Designing a nanobody against carbonic anhydrase

The target is a carbonic anhydrase, an enzyme that interconverts carbon dioxide and bicarbonate. Its site is a patch of loops and flanking helices that mixes prolines and small residues with charged side chains.

Target sequence: MKKEFLTAINCMDGRVQEPVIQWLQEEYRKEYVDMITEPGPNLILAEGQPKSNVESIKSRVEISVNKHGSDLVAVVGHYDCAGNPAGKEKQLEDIKSAVDKVKDWDLDAEVIGLWVDKEWKVERVEL

Starting nanobody: QVQLVESGGGLVQAGGSLRLSCAASGIEFEIEWVAWYRQDPGKQRALVARIYGEVFTIYDDSVKGRFTISRDNAKNTVHLQMNSLKPEDTAVYYCNAGLRGDDGTYWGQGTQVTVSS

Predicted complex (target, then binder):
Amino acid sequence: MKKEFLTAINCMDGRVQEPVIQWLQEEYRKEYVDMITEPGPNLILAEGQPKSNVESIKSRVEISVNKHGSDLVAVVGHYDCAGNPAGKEKQLEDIKSAVDKVKDWDLDAEVIGLWVDKEWKVERVEL
Amino acid sequence: QVQLVESGGGLVQAGGSLRLSCAASGIEFEIEWVAWYRQDPGKQRALVARIYGEVFTIYDDSVKGRFTISRDNAKNTVHLQMNSLKPEDTAVYYCNAGLRGDDGTYWGQGTQVTVSS
């Protein structure tokens, strides 16, 4: 793998850290994944609240993209998320809305959505 | 049928306090999480506070330090203690909850809070 960076906006849930890292590394063939965590970040970004959390996420994503040279930002939702305690269908809507919000940040990076299912397998969300 | 009923709204002067309650009925499962949202006249619903389990809470910036979300598992109720109320807190307040072992989410009908200057 190349010694280059990718970015994940992921839940703080310990069950989804390694699956997301491994999926991104294998898909993009890059070694480092900057992990930016919140409880249910798909919901936080989709709602734009709390604003302080959104601003903190944005600032850390900007470091990942502008300082580390990451060219990919993944927004992650997952099964059994305490921070977004809704079923898959609602969480997918939140991922799509969050991806749109992140694209408005004018980053020089691709923005994608990821879903982690109840077996902790990662799939790319069709936008 | 699962129902959530908000209570405790009303008219209060700025600087005053109210305590909202959300009671669940018709439930076979424990409340896993609860959120309070509010809707200002002419605006979209906005997050006020959320509690997961017993202790993990999130508050909107505009209410931090003034509002406290809490739950009473023995009574299947959730409360929002609202202190130092401002006219800007005037809204209809809705509780939103999920139950353990149930993928659905449930909404109450709302309770009006009016804060006069």
């Amino acid at each position: 793998m190349k010694k280059e960076f990718l970015t994940a906006i992921n839940c703080m849930d310990g069950r989804v850290q390694e699956p997301v890292i491994q999926w991104l590394q294998e898909e993009y063939r890059k070694e480092y994944v900057d992990m930016i965590t919140e409880p249910g970040p798909n919901l936080i970004l989709a709602e734009g609240q709390p604003k302080s959390n959104v601003e903190s996420i944005k600032s850390r994503v900007e470091i990942s993209v502008n300082k580390h040279g990451s060219d990919l930002v993944a927004v992650v939702g997952h099964y059994d998320c305490a921070g977004n305690p809704a079923g898959k269908e609602k969480q997918l809507e939140d991922i799509k809305s969050a991806v749109d919000k992140v694209k408005d940040w004018d980053l020089d990076a691709e923005v994608i959505g990821l879903w982690v299912d109840k077996e902790w397998k990662v799939e790319r969300v069709e936008l | 049928q699962v129902q959530l009923v908000e209570s405790g709204g009303g008219l209060v002067q700025a600087g005053g306090s109210l305590r909202l309650s959300c009671a669940a009925s018709g439930i076979e499962f424990e409340i896993e999480w609860v959120a309070w949202y509010r809707q200002d006249p002419g605006k979209q619903r906005a997050l006020v506070a959320r509690i997961y389990g017993e202790v993990f809470t999130i508050y909107d910036d505009s209410v931090k330090g003034r509002f406290t979300i809490s739950r009473d598992n023995a009574k299947n109720t959730v409360h929002l203690q609202m202190n130092s109320l401002k006219p800007e807190d005037t809204a209809v307040y809705y509780c939103n909850a999920g139950l353990r072992g149930d993928d659905g989410t449930y909404w109450g009908q709302g309770t009006q809070v009016t804060v006069s200057s």

Residues are numbered sequentially along each chain, not by an antibody scheme. All structures and binding effects here are computed predictions, and none was measured.

At the start, the binder's Y37 and R50 meet the target's E47 with a hydrogen bond and a salt bridge. Binder residues L47, D60 and D61 hydrogen-bond to target Q49 and S52, while W33, F56 and I58 rest on target P85, P39 and P50, respectively. Each candidate carries substitutions made in the incumbent, the best design so far, and is compared with it.

The first candidate, W33Y/R50Q, ranks worse. In CDR1, W33 lies against target P85, and in CDR2, R50 pairs with target E47. Tyrosine offers a smaller ring and glutamine has no charge, so either could loosen the fit, but the variant yields no reliable pose to inspect. The starting design stays.

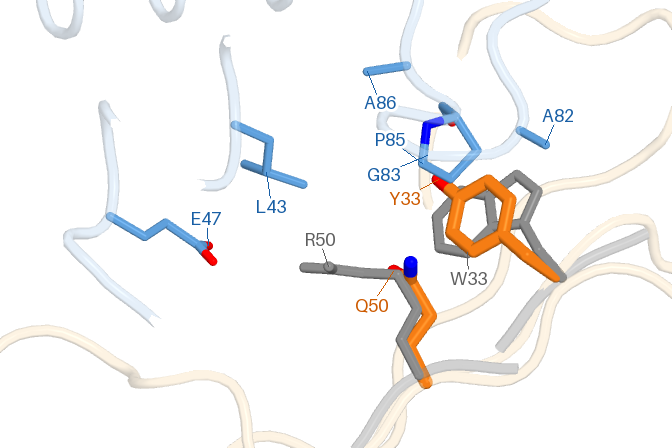
W33Y/R50Q laid onto the earlier pose near target E47 and P85, with old side chains gray, new ones orange and target residues blue. Each close-up shows one of several predicted models, with close polar atoms joined by dashes; the discussion ignores those that don't recur across predictions.

G98L, in CDR3, is predicted to strengthen binding greatly. Glycine makes no lasting contact, whereas leucine lies against target P85 and A86, plausibly covering nonpolar surface that was left bare. The pose also shifts: binder E32 leaves the like-charged target D80 for P85, although binder D103 now approaches the like-charged target E89. This candidate becomes the incumbent.

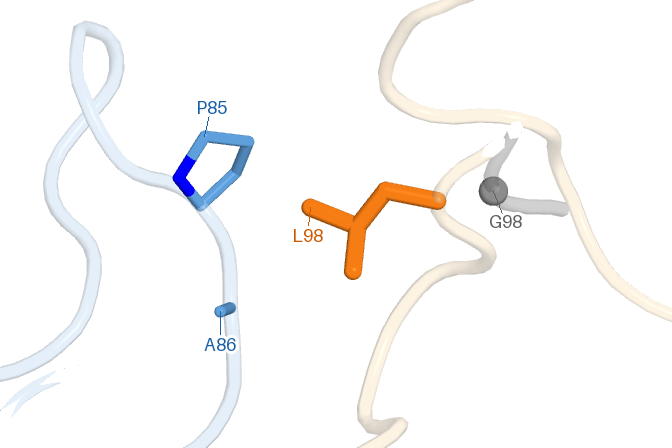
G98L beside target P85 and A86, with the old binder laid onto the new pose.

E32H/Y52L/D103W ranks far worse and is dropped. In the incumbent, E32 touches target P85, Y52 in CDR2 hydrogen-bonds to the backbone of target G83, and D103 sits against target E89. The substitutions remove two negative charges and a hydroxyl and add a bulky ring, but without a dependable pose the cause cannot be assigned.

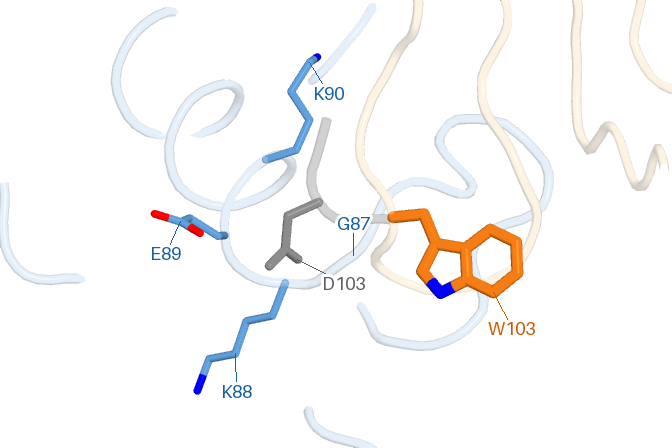
D103W laid onto the earlier pose, beside target G87, K88, E89 and K90.

R50Y/D103A is expected to hurt badly. Alanine removes the charge near target E89, which might seem useful, but tyrosine cannot keep the salt bridge to target E47. The variant has no trustworthy pose, and the incumbent stands. Both substitutions of R50 so far coincide with a lost pose, suggesting that it anchors the binder.

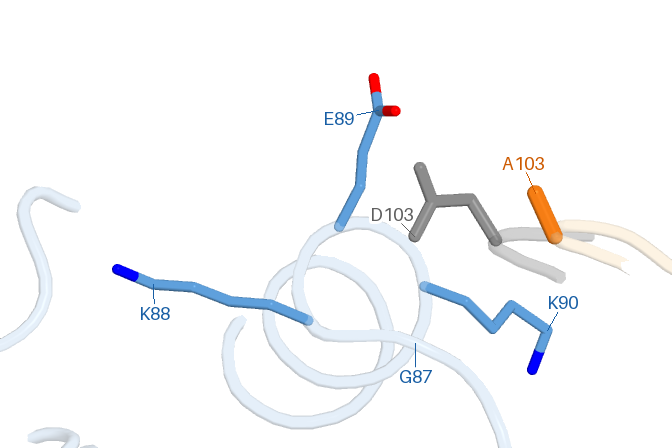
D103A laid onto the earlier pose, near target residues G87 to K90.

W33L/Y52I is computed to be favorable. Leucine keeps the contact that tryptophan makes with target P85, and isoleucine trades the hydrogen bond to target G83 for packing on A82. Smaller aliphatic side chains may sit more easily against this loop. Elsewhere, binder R100 gains a salt bridge to target D80 and F56 returns to target P39, though D60 and D61 each lose a hydrogen bond. Both substitutions are carried forward.

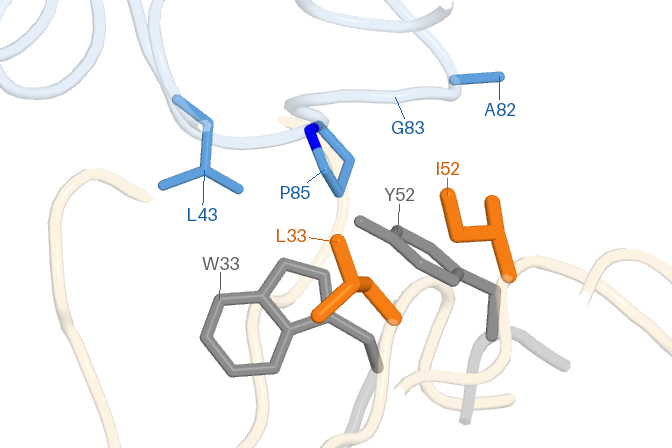
W33L/Y52I with target L43, A82, G83 and P85.

I31L/R100K/D102S ranks better still. Position 31 in CDR1 has no persistent contact either way. In CDR3, lysine preserves the salt bridge to target D80, and serine preserves a backbone hydrogen bond to target G87. Binder D60 and D61 recover their lost bonds, and I52 moves from target A82 to P85. Shedding a negative charge may suit this acid-bearing site, but no substitution is tested alone. All three enter the incumbent.

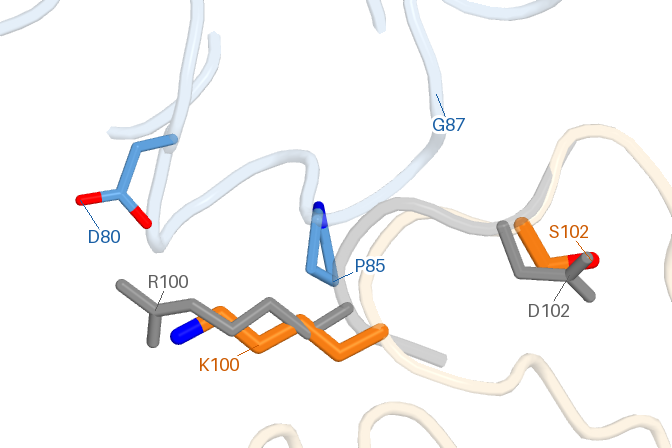
R100K and D102S with target D80, P85 and G87.

F56Y/Y59F, which adds one hydroxyl and removes another in CDR2, is predicted to weaken binding sharply. Either ring at position 56 rests on target P39, and either at 59 only grazes target P50. Binder D60 loses its hydrogen bond to target Q49, but W33L/Y52I tolerated that loss, so the contacts explain little. The pair is discarded.

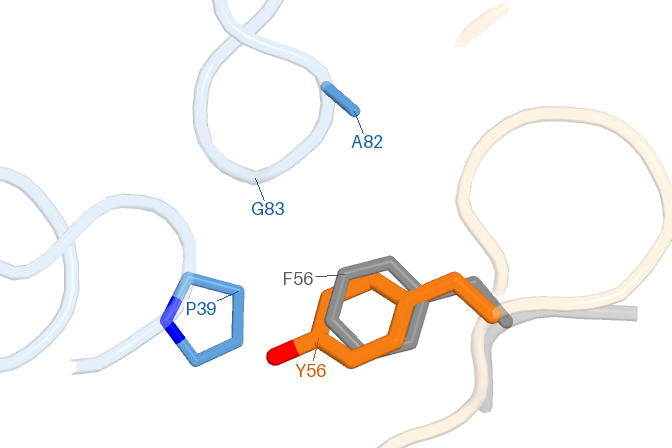
F56Y beside target P39, A82 and G83.

With F56M/G101S, the ranking is essentially unchanged. Methionine lies on target A82 and G83 instead of P39, perhaps exchanging one nonpolar contact for a comparable one. In CDR3, serine keeps the hydrogen bond that glycine makes to target P85, as befits a bond between backbones. The incumbent is retained.

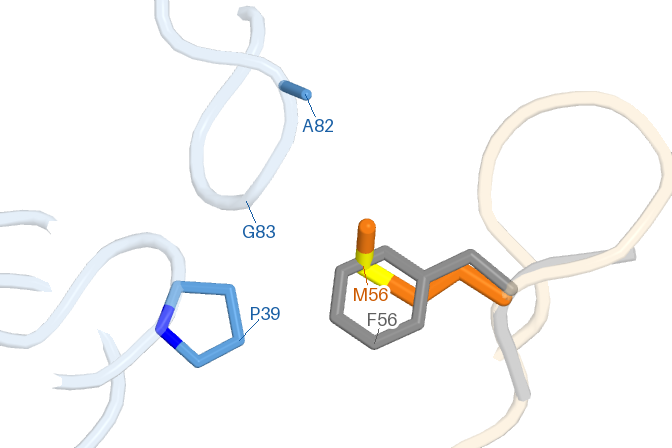
F56M beside target P39, A82 and G83.

L31P/L99K is likewise computed to be neutral and is not adopted. Position 31 still has no stable contact, and position 99 in CDR3 merely brushes target P85 as leucine or lysine. Such peripheral placement may be why large chemical changes matter so little.

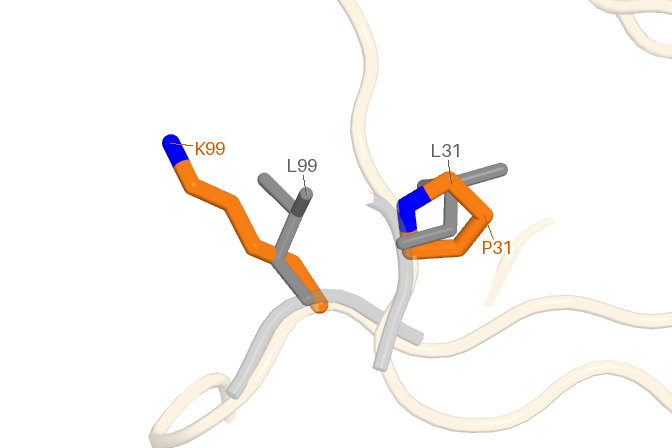
L31P/L99K, with no target residue close enough to be drawn.

L99T/K100W is computed to be strongly unfavorable. Threonine remains at the fringe, near target P85 and A86. Tryptophan hydrogen-bonds to target D80 and spreads over D80, C81, A82 and P85, but gives up the lysine's salt bridge. Binder R50 also loses a contact with target L43, and D60 its bond to target Q49. Broader packing apparently cannot replace the charge pair, though threonine may share the blame. Neither substitution is kept.

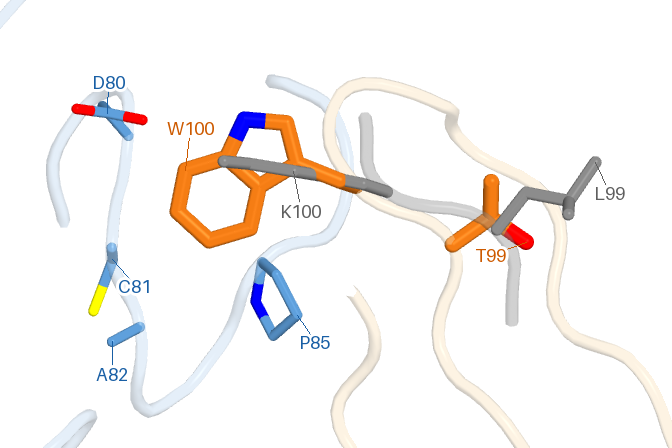
L99T/K100W with target D80, C81, A82 and P85.

R50N/S102D ranks far worse and is set aside. Asparagine is short and neutral, a poor stand-in for an arginine that touches target L43 and pairs with E47. No reliable pose emerges. Because earlier designs dock with D102 bonded to target G87, the loss of R50 is the likelier cause.

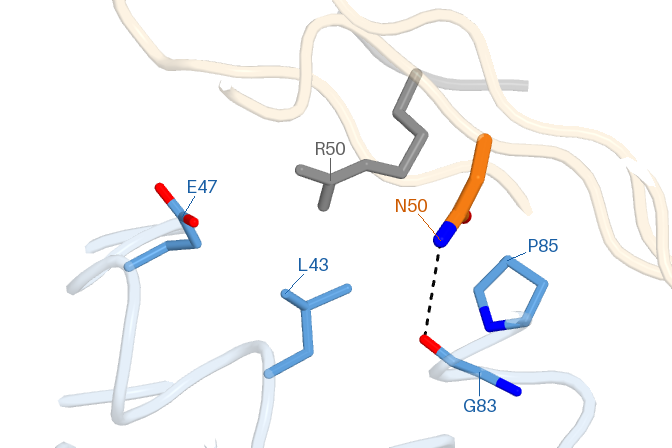
R50N laid onto the earlier pose, near target L43, E47, G83 and P85.

F56M/L98V is expected to hurt. Methionine now touches target P39 and A82, while the shorter valine keeps target A86 but loses the leucine's contact with P85. Since F56M appeared in a neutral candidate, the lost reach at position 98 is the more probable explanation. The incumbent holds.

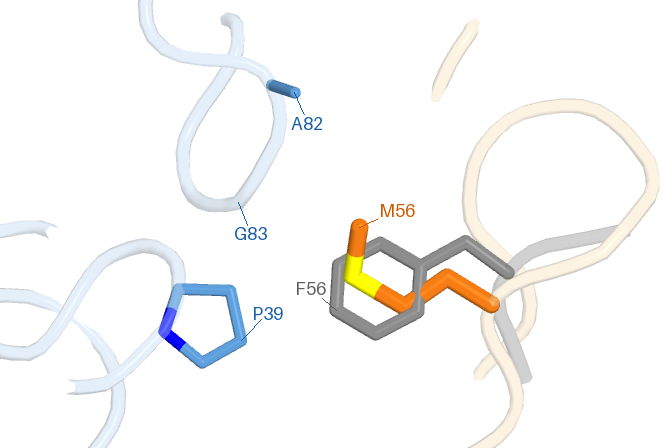
F56M with target P39, A82 and G83.

E30R/V55T is expected to help. Neither position, in CDR1 and CDR2 respectively, makes a lasting contact before or after. The charge reversal could suit the site's acidic residues from a distance, but the contacts do not account for the gain. This candidate takes over as incumbent.

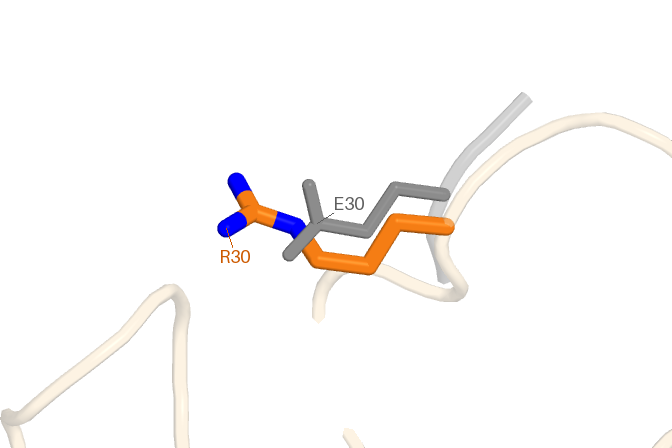
E30R, with no target residue near enough to be shown.

Tried again in this new background, F56Y/Y59F ranks far worse and is again rejected. Position 56 stays on target P39 and position 59 at the edge of P50. Binder I52 slips from target P85 toward P39 and A82, while D60 and D103 lose hydrogen bonds to target Q49 and K88. The pair may disturb how the binder seats, though which member does so is unresolved.

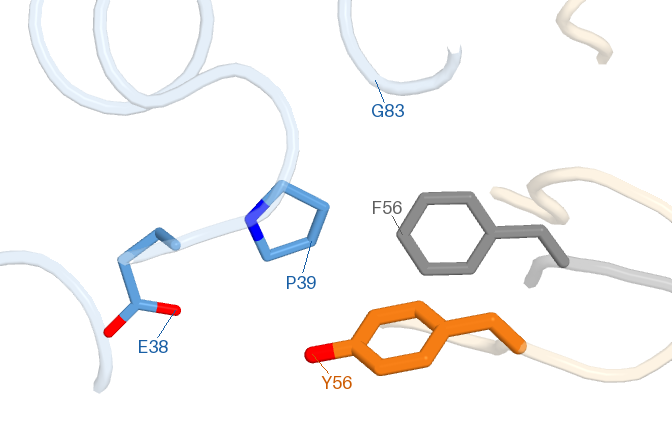
F56Y beside target E38, P39 and G83.

F29E/V34M is predicted to strengthen binding and is kept. Both positions lie in CDR1 and have no steady contact with the target in either form. An effect on loop shape is conceivable, but the contacts offer no explanation.

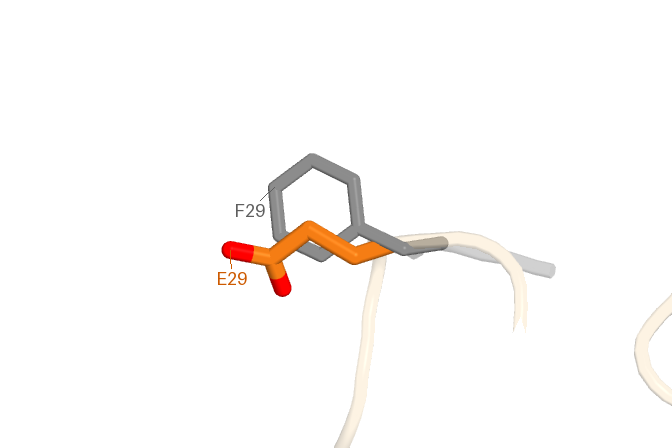
F29E, with no target residue within drawing range.

That candidate is the best overall, ranking far better than the start, with a confidently predicted interface. It carries F29E/E30R/I31L/W33L/V34M/Y52I/V55T/G98L/R100K/D102S.

Final sequence: QVQLVESGGGLVQAGGSLRLSCAASGIEERLELMAWYRQDPGKQRALVARIIGETFTIYDDSVKGRFTISRDNAKNTVHLQMNSLKPEDTAVYYCNALLKGSDGTYWGQGTQVTVSS

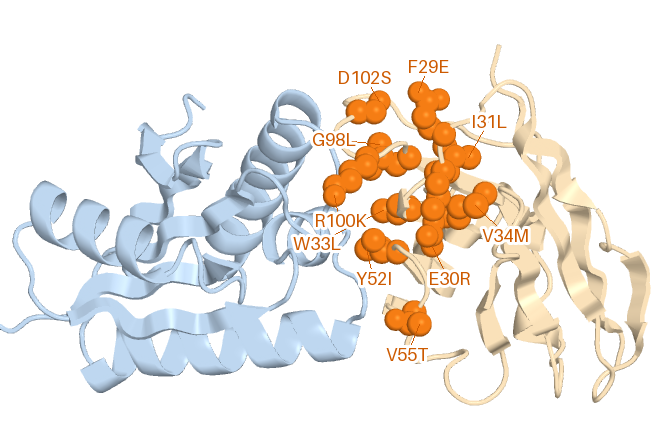
The final complex, with the target pale blue, the binder pale orange and side chains that differ from the start as orange spheres.

For this target, the predictions favor aliphatic side chains around its P85: leucine at binder position 98, the only substitution to show its benefit alone, together with L33 and I52. They also favor positive charges facing two target acids, R50 at E47 and lysine or arginine at position 100 for D80. Binder residues 101 to 103 follow the target's loop from P85 to K90, largely through hydrogen bonds to its backbone. The interface is completed by nonpolar F56 and I58 on target P39 and P50, and by hydrogen bonds from binder Y37, L47, D60 and D61 to target E47, Q49 and S52. The predictions argue against replacing R50, trading the charge at 100 for bulk or shortening L98, although each was tried only alongside another substitution, and against combining F56Y with Y59F.